Researcher: The target is a bacterial PhnB-like domain-containing protein: MTRPPKVTPFLWYDSDAEEAAEYYVSVIPDSRIVDVMRQGEAALLVTFQIGGVIFTAMNGGPGHPHTDAFSISVTCEDQADVDRVWAALTDGGSEVACGWLKDRYGVSWQVVPKQFYALMSAGTPEQSQRVMQAMMDMVKFDVAGLQAAFDG

The starting design is a helical minibinder: SKLTPEELKKQTRAFAESMAKWLKKQAKTPKGRVKARIAHHQVLTALPINNWFADFLEELAELLKDSVPELQRFAKIYKKTAEELKQ

In silico complex, binder last:
Amino acid sequence: MTRPPKVTPFLWYDSDAEEAAEYYVSVIPDSRIVDVMRQGEAALLVTFQIGGVIFTAMNGGPGHPHTDAFSISVTCEDQADVDRVWAALTDGGSEVACGWLKDRYGVSWQVVPKQFYALMSAGTPEQSQRVMQAMMDMVKFDVAGLQAAFDG
Amino acid sequence: SKLTPEELKKQTRAFAESMAKWLKKQAKTPKGRVKARIAHHQVLTALPINNWFADFLEELAELLKDSVPELQRFAKIYKKTAEELKQ
Repeated sequence: MTRPPKVTPFLWYDSDAEEAAEYYVSVIPDSRIVDVMRQGEAALLVTFQIGGVIFTAMNGGPGHPHTDAFSISVTCEDQADVDRVWAALTDGGSEVACGWLKDRYGVSWQVVPKQFYALMSAGTPEQSQRVMQAMMDMVKFDVAGLQAAFDG
Repeated sequence: SKLTPEELKKQTRAFAESMAKWLKKQAKTPKGRVKARIAHHQVLTALPINNWFADFLEELAELLKDSVPELQRFAKIYKKTAEELKQ
């Protein structure tokens, strides 16, 4: 017997909630649509899971744009994973800076390789400063670039 | 590390100066201010386990304290964070 989660992030969409949920589950592995509540043929509420987190997306109409005060952070395994997720999420959206992007619905995402965190943690002060400087100059993260900055 | 404490302090100051210059340039436009907010997030979420980070934040705060209002708000946070890290 599965209980509903006590807390669920709730995303407002003009009319694209189901399309957005299907898109996100196609990008993030081990993800699925959980339930679609319809009003007639149109989806009203979509419950979906990405990265082990249950979300609700609602078709609530215009006038409620997403802001970058909320973002979804994706930790990627390697450059191929970064490239795939970045390309998918920026399709119809926009690149911003330092691993941040806005998808085609205006939702903010961070796409960060695990290597960035590992290099910052393992580095001497000199190495950490170089990695941080390299990251600050990036839009999409480049793992080889971060490693090169670390190495000197 | 291979840097003396004096050399590390000088390098940390230079890095803070470069960052402050970059942030001031970004703050001049609406699009640049979005980038500055994101850079602010990345500065705060970096987790270096050493004392240069506190010194970096102190220097950065000092360099931004008299800039535009958004960067002044960043500076206040950096100063408070640096104080907490030194405890």

Where do they meet?

Modeller: Binder helix 1 lies along the target's helical stretch from P125 to M136, with support from helix 3. Helix 2 reaches from that stretch to target A97, C98 and W100, in a region of strands and loop. The structures, like every gain, loss or unchanged result, are computed estimates rather than measurements. Each mutant is compared with its parent, the best binder design up to that point.

Researcher: In helix 2, I38 rests against target A97, C98 and W100. What does I38M do?

Modeller: Predicted affinity increases greatly, and this mutant becomes the parent. Methionine keeps those contacts and adds target D68 and V96, perhaps because it is longer and more flexible. Elsewhere, binder H41 gains a hydrogen bond to target W100, and binder A46 meets target M120.

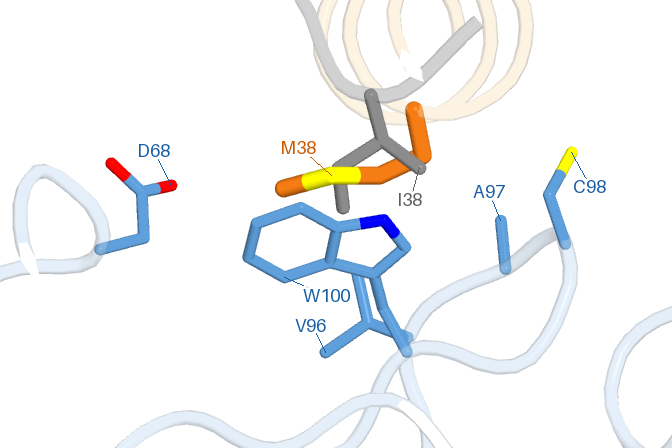
I38M beside target D68, V96, A97, C98 and W100, with the old side chain gray, the new one orange and target residues blue. Each close-up shows one of several predicted models, with close polar atoms joined by dashes; a bond that most other predictions lack is treated as absent in the text.

Researcher: Q42, on the same helix, hydrogen-bonds to the backbone of target C98 and touches M135. How does Q42Y fare?

Modeller: It is predicted to stabilize the complex and is carried forward. Tyrosine preserves the hydrogen bond while contacting target C98, F116, M132, M135 and F141. Its ring probably suits this aromatic, sulfur-rich pocket better than a polar amide does. Meanwhile, binder M38 loses target D68, V96 and A97.

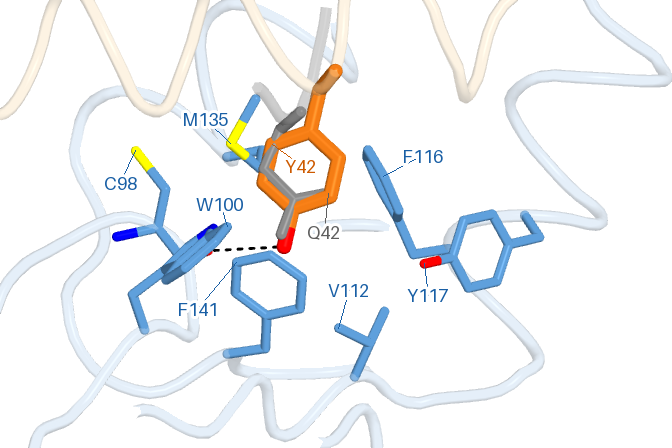
Q42Y among target C98, F116, Y117, M135 and F141.

Researcher: What about F15M+L47P? F15 in helix 1 covers target P125, S128, Q129 and M132, and the loop residue L47 touches target M120.

Modeller: The mutant is predicted to bind far more weakly, so the parent stays. P47 still meets target M120, but M15 and Y42 are both out of contact with target M132. Losing the ring or constraining the loop with proline could each be responsible.

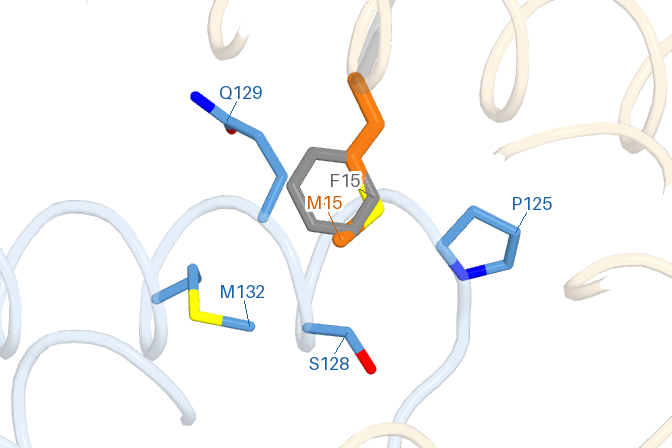
F15M with target P125, S128, Q129 and M132.

Researcher: And F15P alone, replacing that same ring?

Modeller: Predicted affinity decreases sharply. Proline reaches only target P125 and Q129, and binder L3, L8 and Q11 lose interactions with target T124 or P125. Besides covering less surface, proline lacks the backbone NH that a helix uses for hydrogen bonding, so it may distort helix 1.

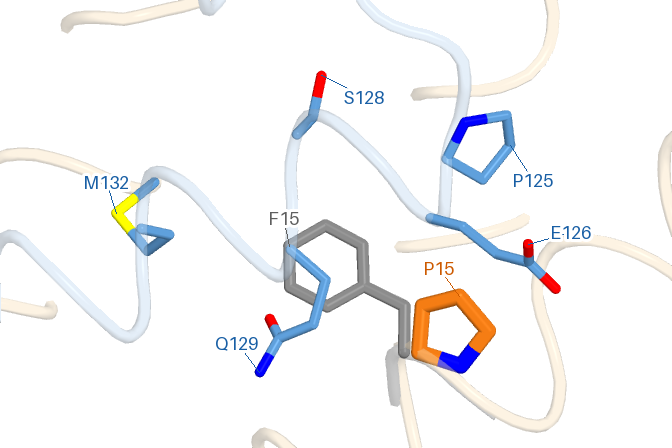
F15P near target P125, E126, S128, Q129 and M132.

Researcher: W22 in helix 1 lies against target M136, while K35 in helix 2 just grazes target A97. What happens with W22H+K35W?

Modeller: The pair is predicted to destabilize the complex severely and is dropped. W35 contacts target A97 and M136 and hydrogen-bonds to the M136 backbone, but H22 has no lasting target contact. Losing the broad ring at 22 may outweigh the additions, though the two effects aren't separated here.

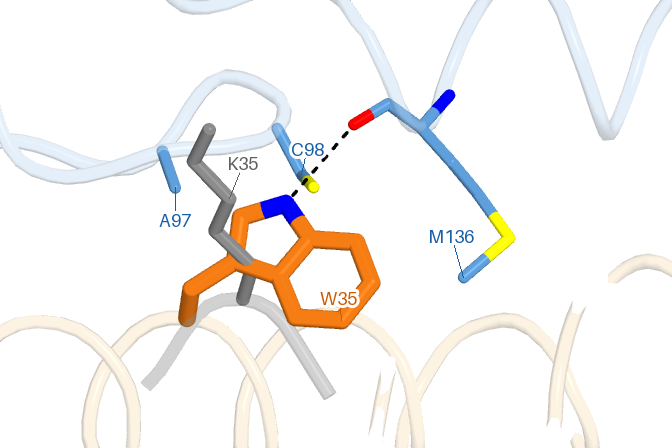
K35W alongside target A97, C98 and M136.

Researcher: S67 sits in a binder loop, without any consistent contact with the target. What does S67G give?

Modeller: This mutant is predicted to bind more tightly and takes over as parent. Glycine makes no steady contact either, so the interface doesn't explain the gain. It may allow a loop conformation that is less comfortable for serine.

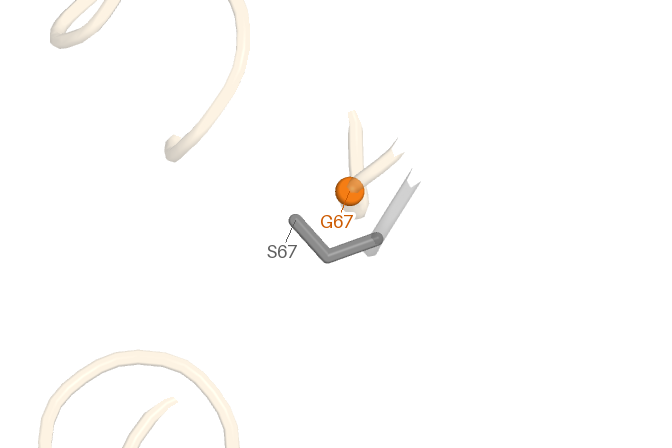
S67G, with no target residue near enough to be drawn.

Researcher: In helix 1, Q11 hydrogen-bonds to target T124 and E126 and touches P125, and F15 still spans target P125, S128, Q129 and M132. How about Q11E+F15L?

Modeller: There is a large decrease in predicted affinity, and neither mutation is kept. E11 retains the bond to target T124 but puts a negative charge beside target E126. L15 falls short of target S128 and M132. Charge repulsion and reduced nonpolar coverage are both plausible causes.

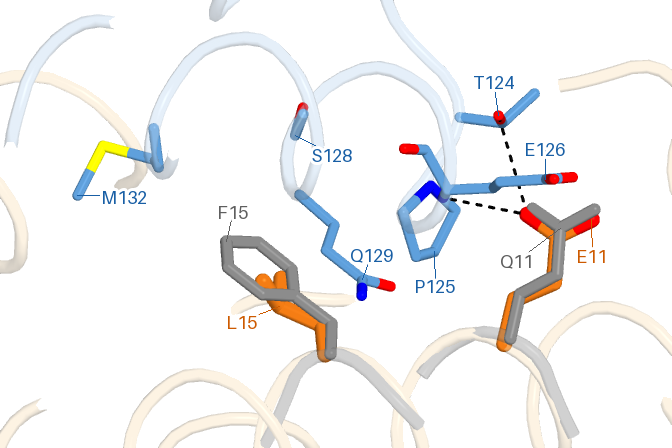
Q11E+F15L with target T124, P125, E126, S128, Q129 and M132.

Researcher: Suppose that hydrogen-bonding glutamine changes on its own, as Q11F?

Modeller: That is predicted to destabilize the complex greatly. The ring touches target P125, E126 and Q129 but cannot make glutamine's hydrogen bonds, and binder F15 loses target P125 and S128. Position 11 seems to suit a neutral polar side chain.

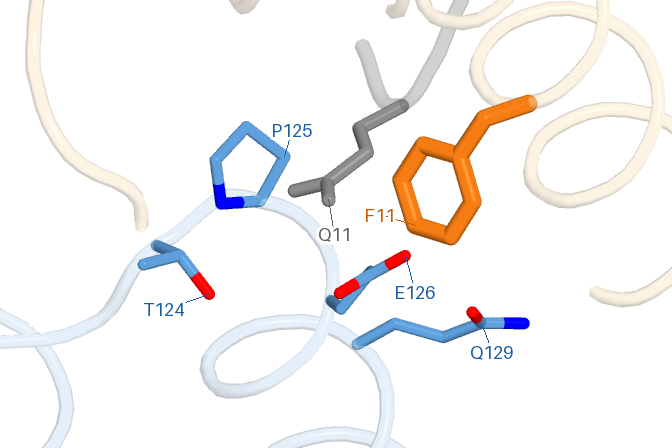
Q11F next to target T124, P125, E126 and Q129.

Researcher: What does F15N do, at the ring lying between target P125 and M132?

Modeller: The mutant is predicted to bind much more weakly. Asparagine hydrogen-bonds to the backbone of target P125 and touches Q129, but gives up S128 and M132. Every replacement at 15 so far loses target M132, which suggests that phenylalanine's reach and flat nonpolar face matter.

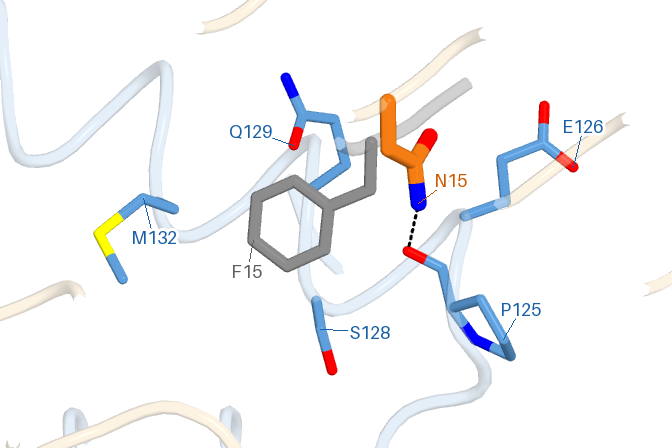
F15N facing target P125, E126, S128, Q129 and M132.

Researcher: In helix 2, M38 now touches target C98 and W100, and H41 leans on that same tryptophan. What comes of M38I+H41Q?

Modeller: Predicted affinity increases, and both mutations enter the parent. The restored isoleucine contacts target A97 as well as C98 and W100, while Q41 hydrogen-bonds to W100. Either could contribute. Methionine's extra contacts are already gone once Y42 is present, which may be why undoing an earlier gain is affordable here.

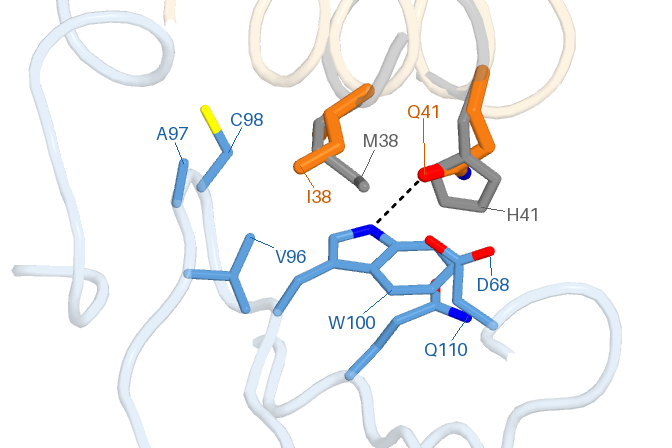
M38I+H41Q with target A97, C98, W100 and Q110.

Researcher: Y42 bonds to the target's C98 backbone and sits among F116, M132, M135 and F141. And Y42W?

Modeller: Predicted affinity is essentially unchanged, so tyrosine stays. Tryptophan keeps the hydrogen bond and most of the pocket contacts, trading packing against target C98 for V112 and Y117. The pocket appears to accept either large aromatic residue with a hydrogen-bond donor.

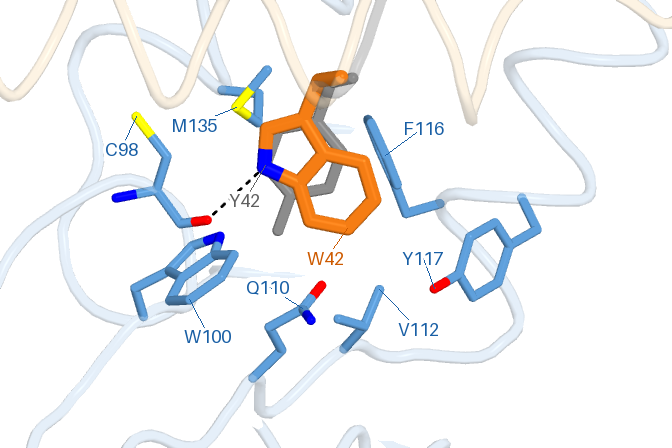
Y42W amid target C98, V112, F116, Y117 and M135.

Researcher: L3, in the binder's opening loop, touches target T124, and T12 in helix 1 touches target P125. What is the result of L3Y+T12F?

Modeller: Together they are predicted to destabilize the complex and are set aside. The rings find no new partners, while hydrogen bonds disappear from binder Q11 to target T124 and E126, and from binder Q41 to target W100. The added bulk may shift how the binder sits.

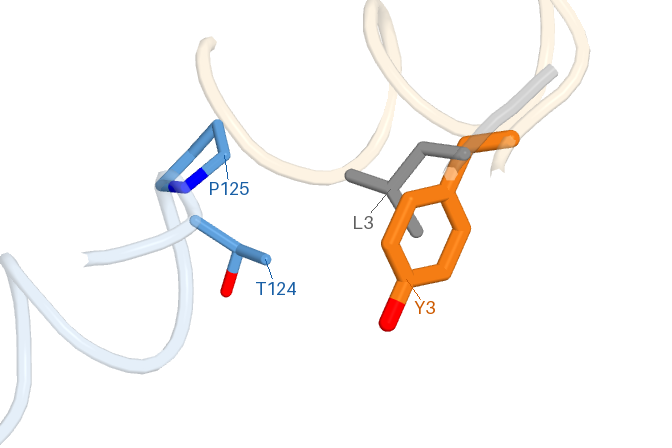
L3Y beside target T124 and P125.

Researcher: A14 in helix 1 only brushes target Q129. How does A14E compare?

Modeller: It is predicted to bind about as tightly as the parent, which is retained. Glutamate also just skims Q129, so this position probably lies too far out for its charge to matter much.

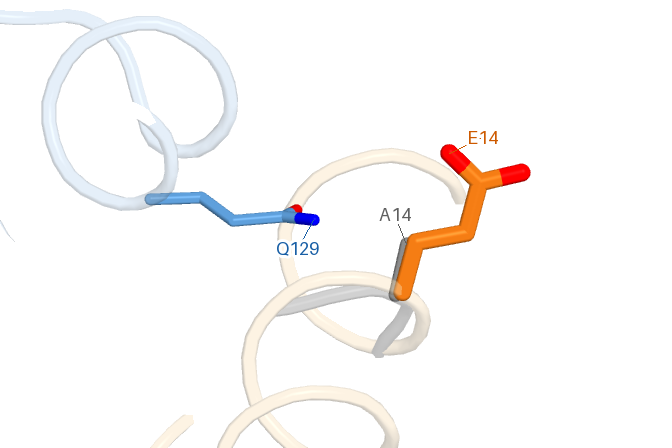
A14E shown with target Q129.

Researcher: What about K35W+L47F, where the lysine is at the fringe of target A97 and the leucine meets target M120?

Modeller: Predicted affinity decreases, and the parent stands. W35 spreads over target A97, C98, M136, M138 and V139, and F47 adds target S128 and M132 to M120. Binder Q11 does lose its hydrogen bond to target T124, but the contacts don't clearly explain the result. Touching more of the target is no guarantee of improvement.

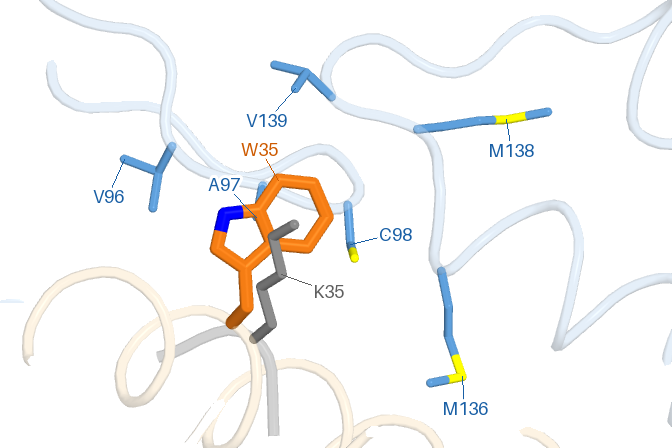
K35W against target A97, C98, M136, M138 and V139.

Researcher: A46 in helix 2 nestles against target F116, Y117 and M120, whereas A14 hardly reaches target Q129. What does A14M+A46R do?

Modeller: This mutant is predicted to bind more weakly and isn't kept. M14 remains marginal, R46 holds only target Y117, and binder Y42 loses its packing against target C98. A long, charged residue in a nonpolar patch is the likelier cause, although it isn't tested alone.

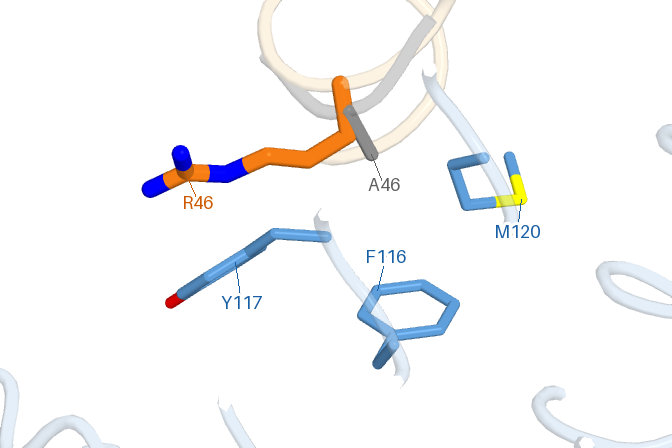
A46R near target F116, Y117 and M120.

Researcher: And A46Q by itself, against that same patch?

Modeller: It is predicted to destabilize the complex substantially. Glutamine keeps target F116 and Y117 but loses M120, and binder Q11 loses hydrogen bonds to target T124 and E126. As with arginine, a longer polar side chain probably prevents the close approach that alanine allows.

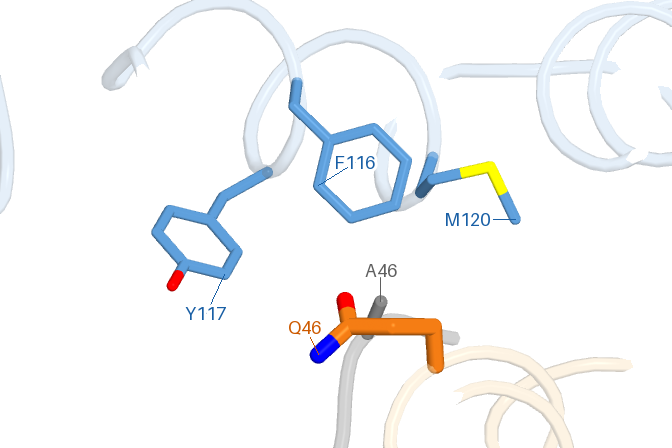
A46Q with target F116, Y117 and M120.

Researcher: S18 in helix 1 hydrogen-bonds to target Q129 and Q133. What follows from S18H?

Modeller: Predicted affinity decreases steeply, so serine remains. Histidine touches target Q133 without making those bonds, and binder Q11 moves from target T124 and P125 toward Q129. The ring may be too bulky for this spot, displacing helix 1.

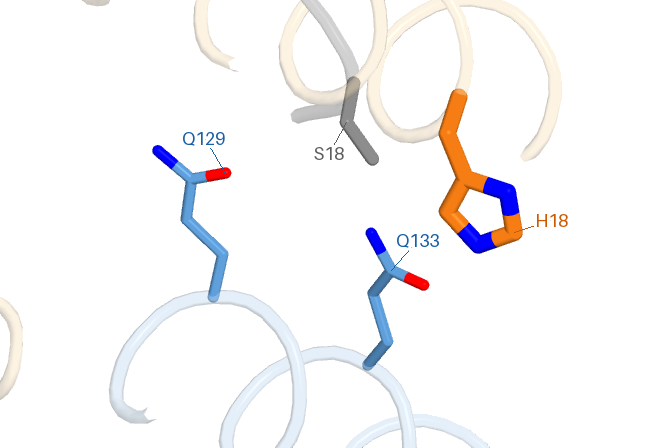
S18H alongside target Q129 and Q133.

Researcher: I38 again contacts target A97, C98 and W100. How does I38A fare?

Modeller: It is predicted to bind far more weakly. Alanine reaches only target C98, and a new hydrogen bond from binder Q41 to target Q110 apparently fails to compensate. This surface seems to need a larger hydrophobic residue, such as isoleucine or methionine.

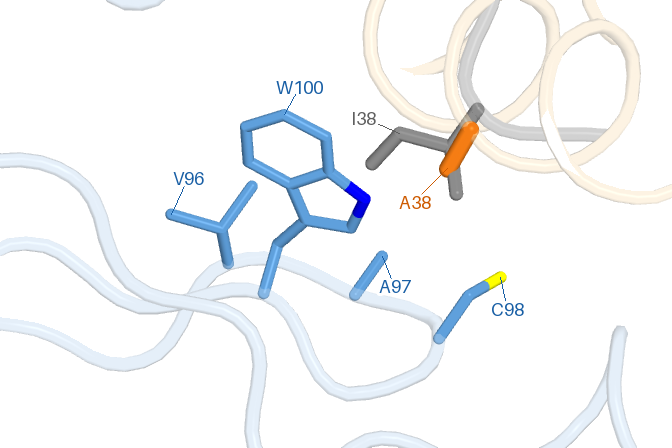
I38A next to target V96, A97, C98 and W100.

Researcher: Which design is best overall?

Modeller: The one carrying H41Q+Q42Y+S67G, with position 38 back at isoleucine: SKLTPEELKKQTRAFAESMAKWLKKQAKTPKGRVKARIAHQYVLTALPINNWFADFLEELAELLKDGVPELQRFAKIYKKTAEELKQ

Its predicted affinity is far higher than the starting design's, and its interface is modelled with confidence.

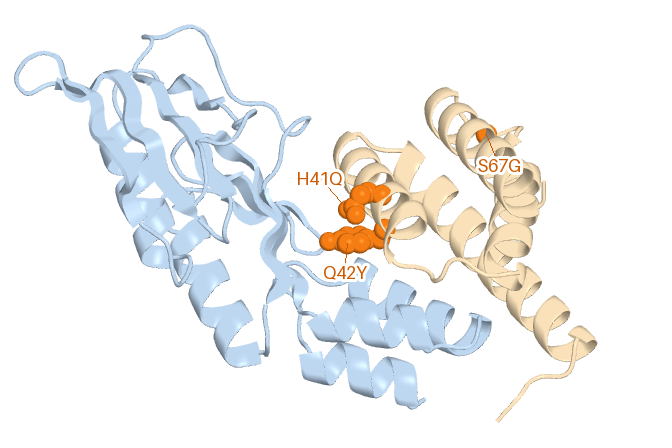
The whole final complex, with the target pale blue, the binder pale orange and the side chains that differ from the start as orange spheres.

Researcher: So what does this target want from a binder?

Modeller: On binder helix 2, the predictions favor tyrosine or tryptophan at 42, filling the pocket around target F116, M132, M135 and F141 while hydrogen-bonding to the C98 backbone. They also favor a sizeable hydrophobic residue at 38 over target A97, C98 and W100, and a small alanine at 46 against target F116, Y117 and M120. Glutamine at 41 supplies a hydrogen bond to target W100, though its benefit is seen only together with M38I.

On helix 1, they favor neutral glutamine at 11 for target T124 and E126, phenylalanine at 15 reaching target M132, and serine at 18 for target Q129 and Q133. Tryptophan at 22 against target M136 is probably worth keeping, on the evidence of a double mutant. Away from the interface, glycine is preferred to serine at 67.

The predictions argue against replacing F15, shrinking 38 to alanine, putting rings at 11 or 18, and placing long polar residues at 46. Less certainly, because the mutations come in pairs, they disfavor a negative charge beside target E126 and extra aromatic bulk at binder positions 3, 12, 35 and 47.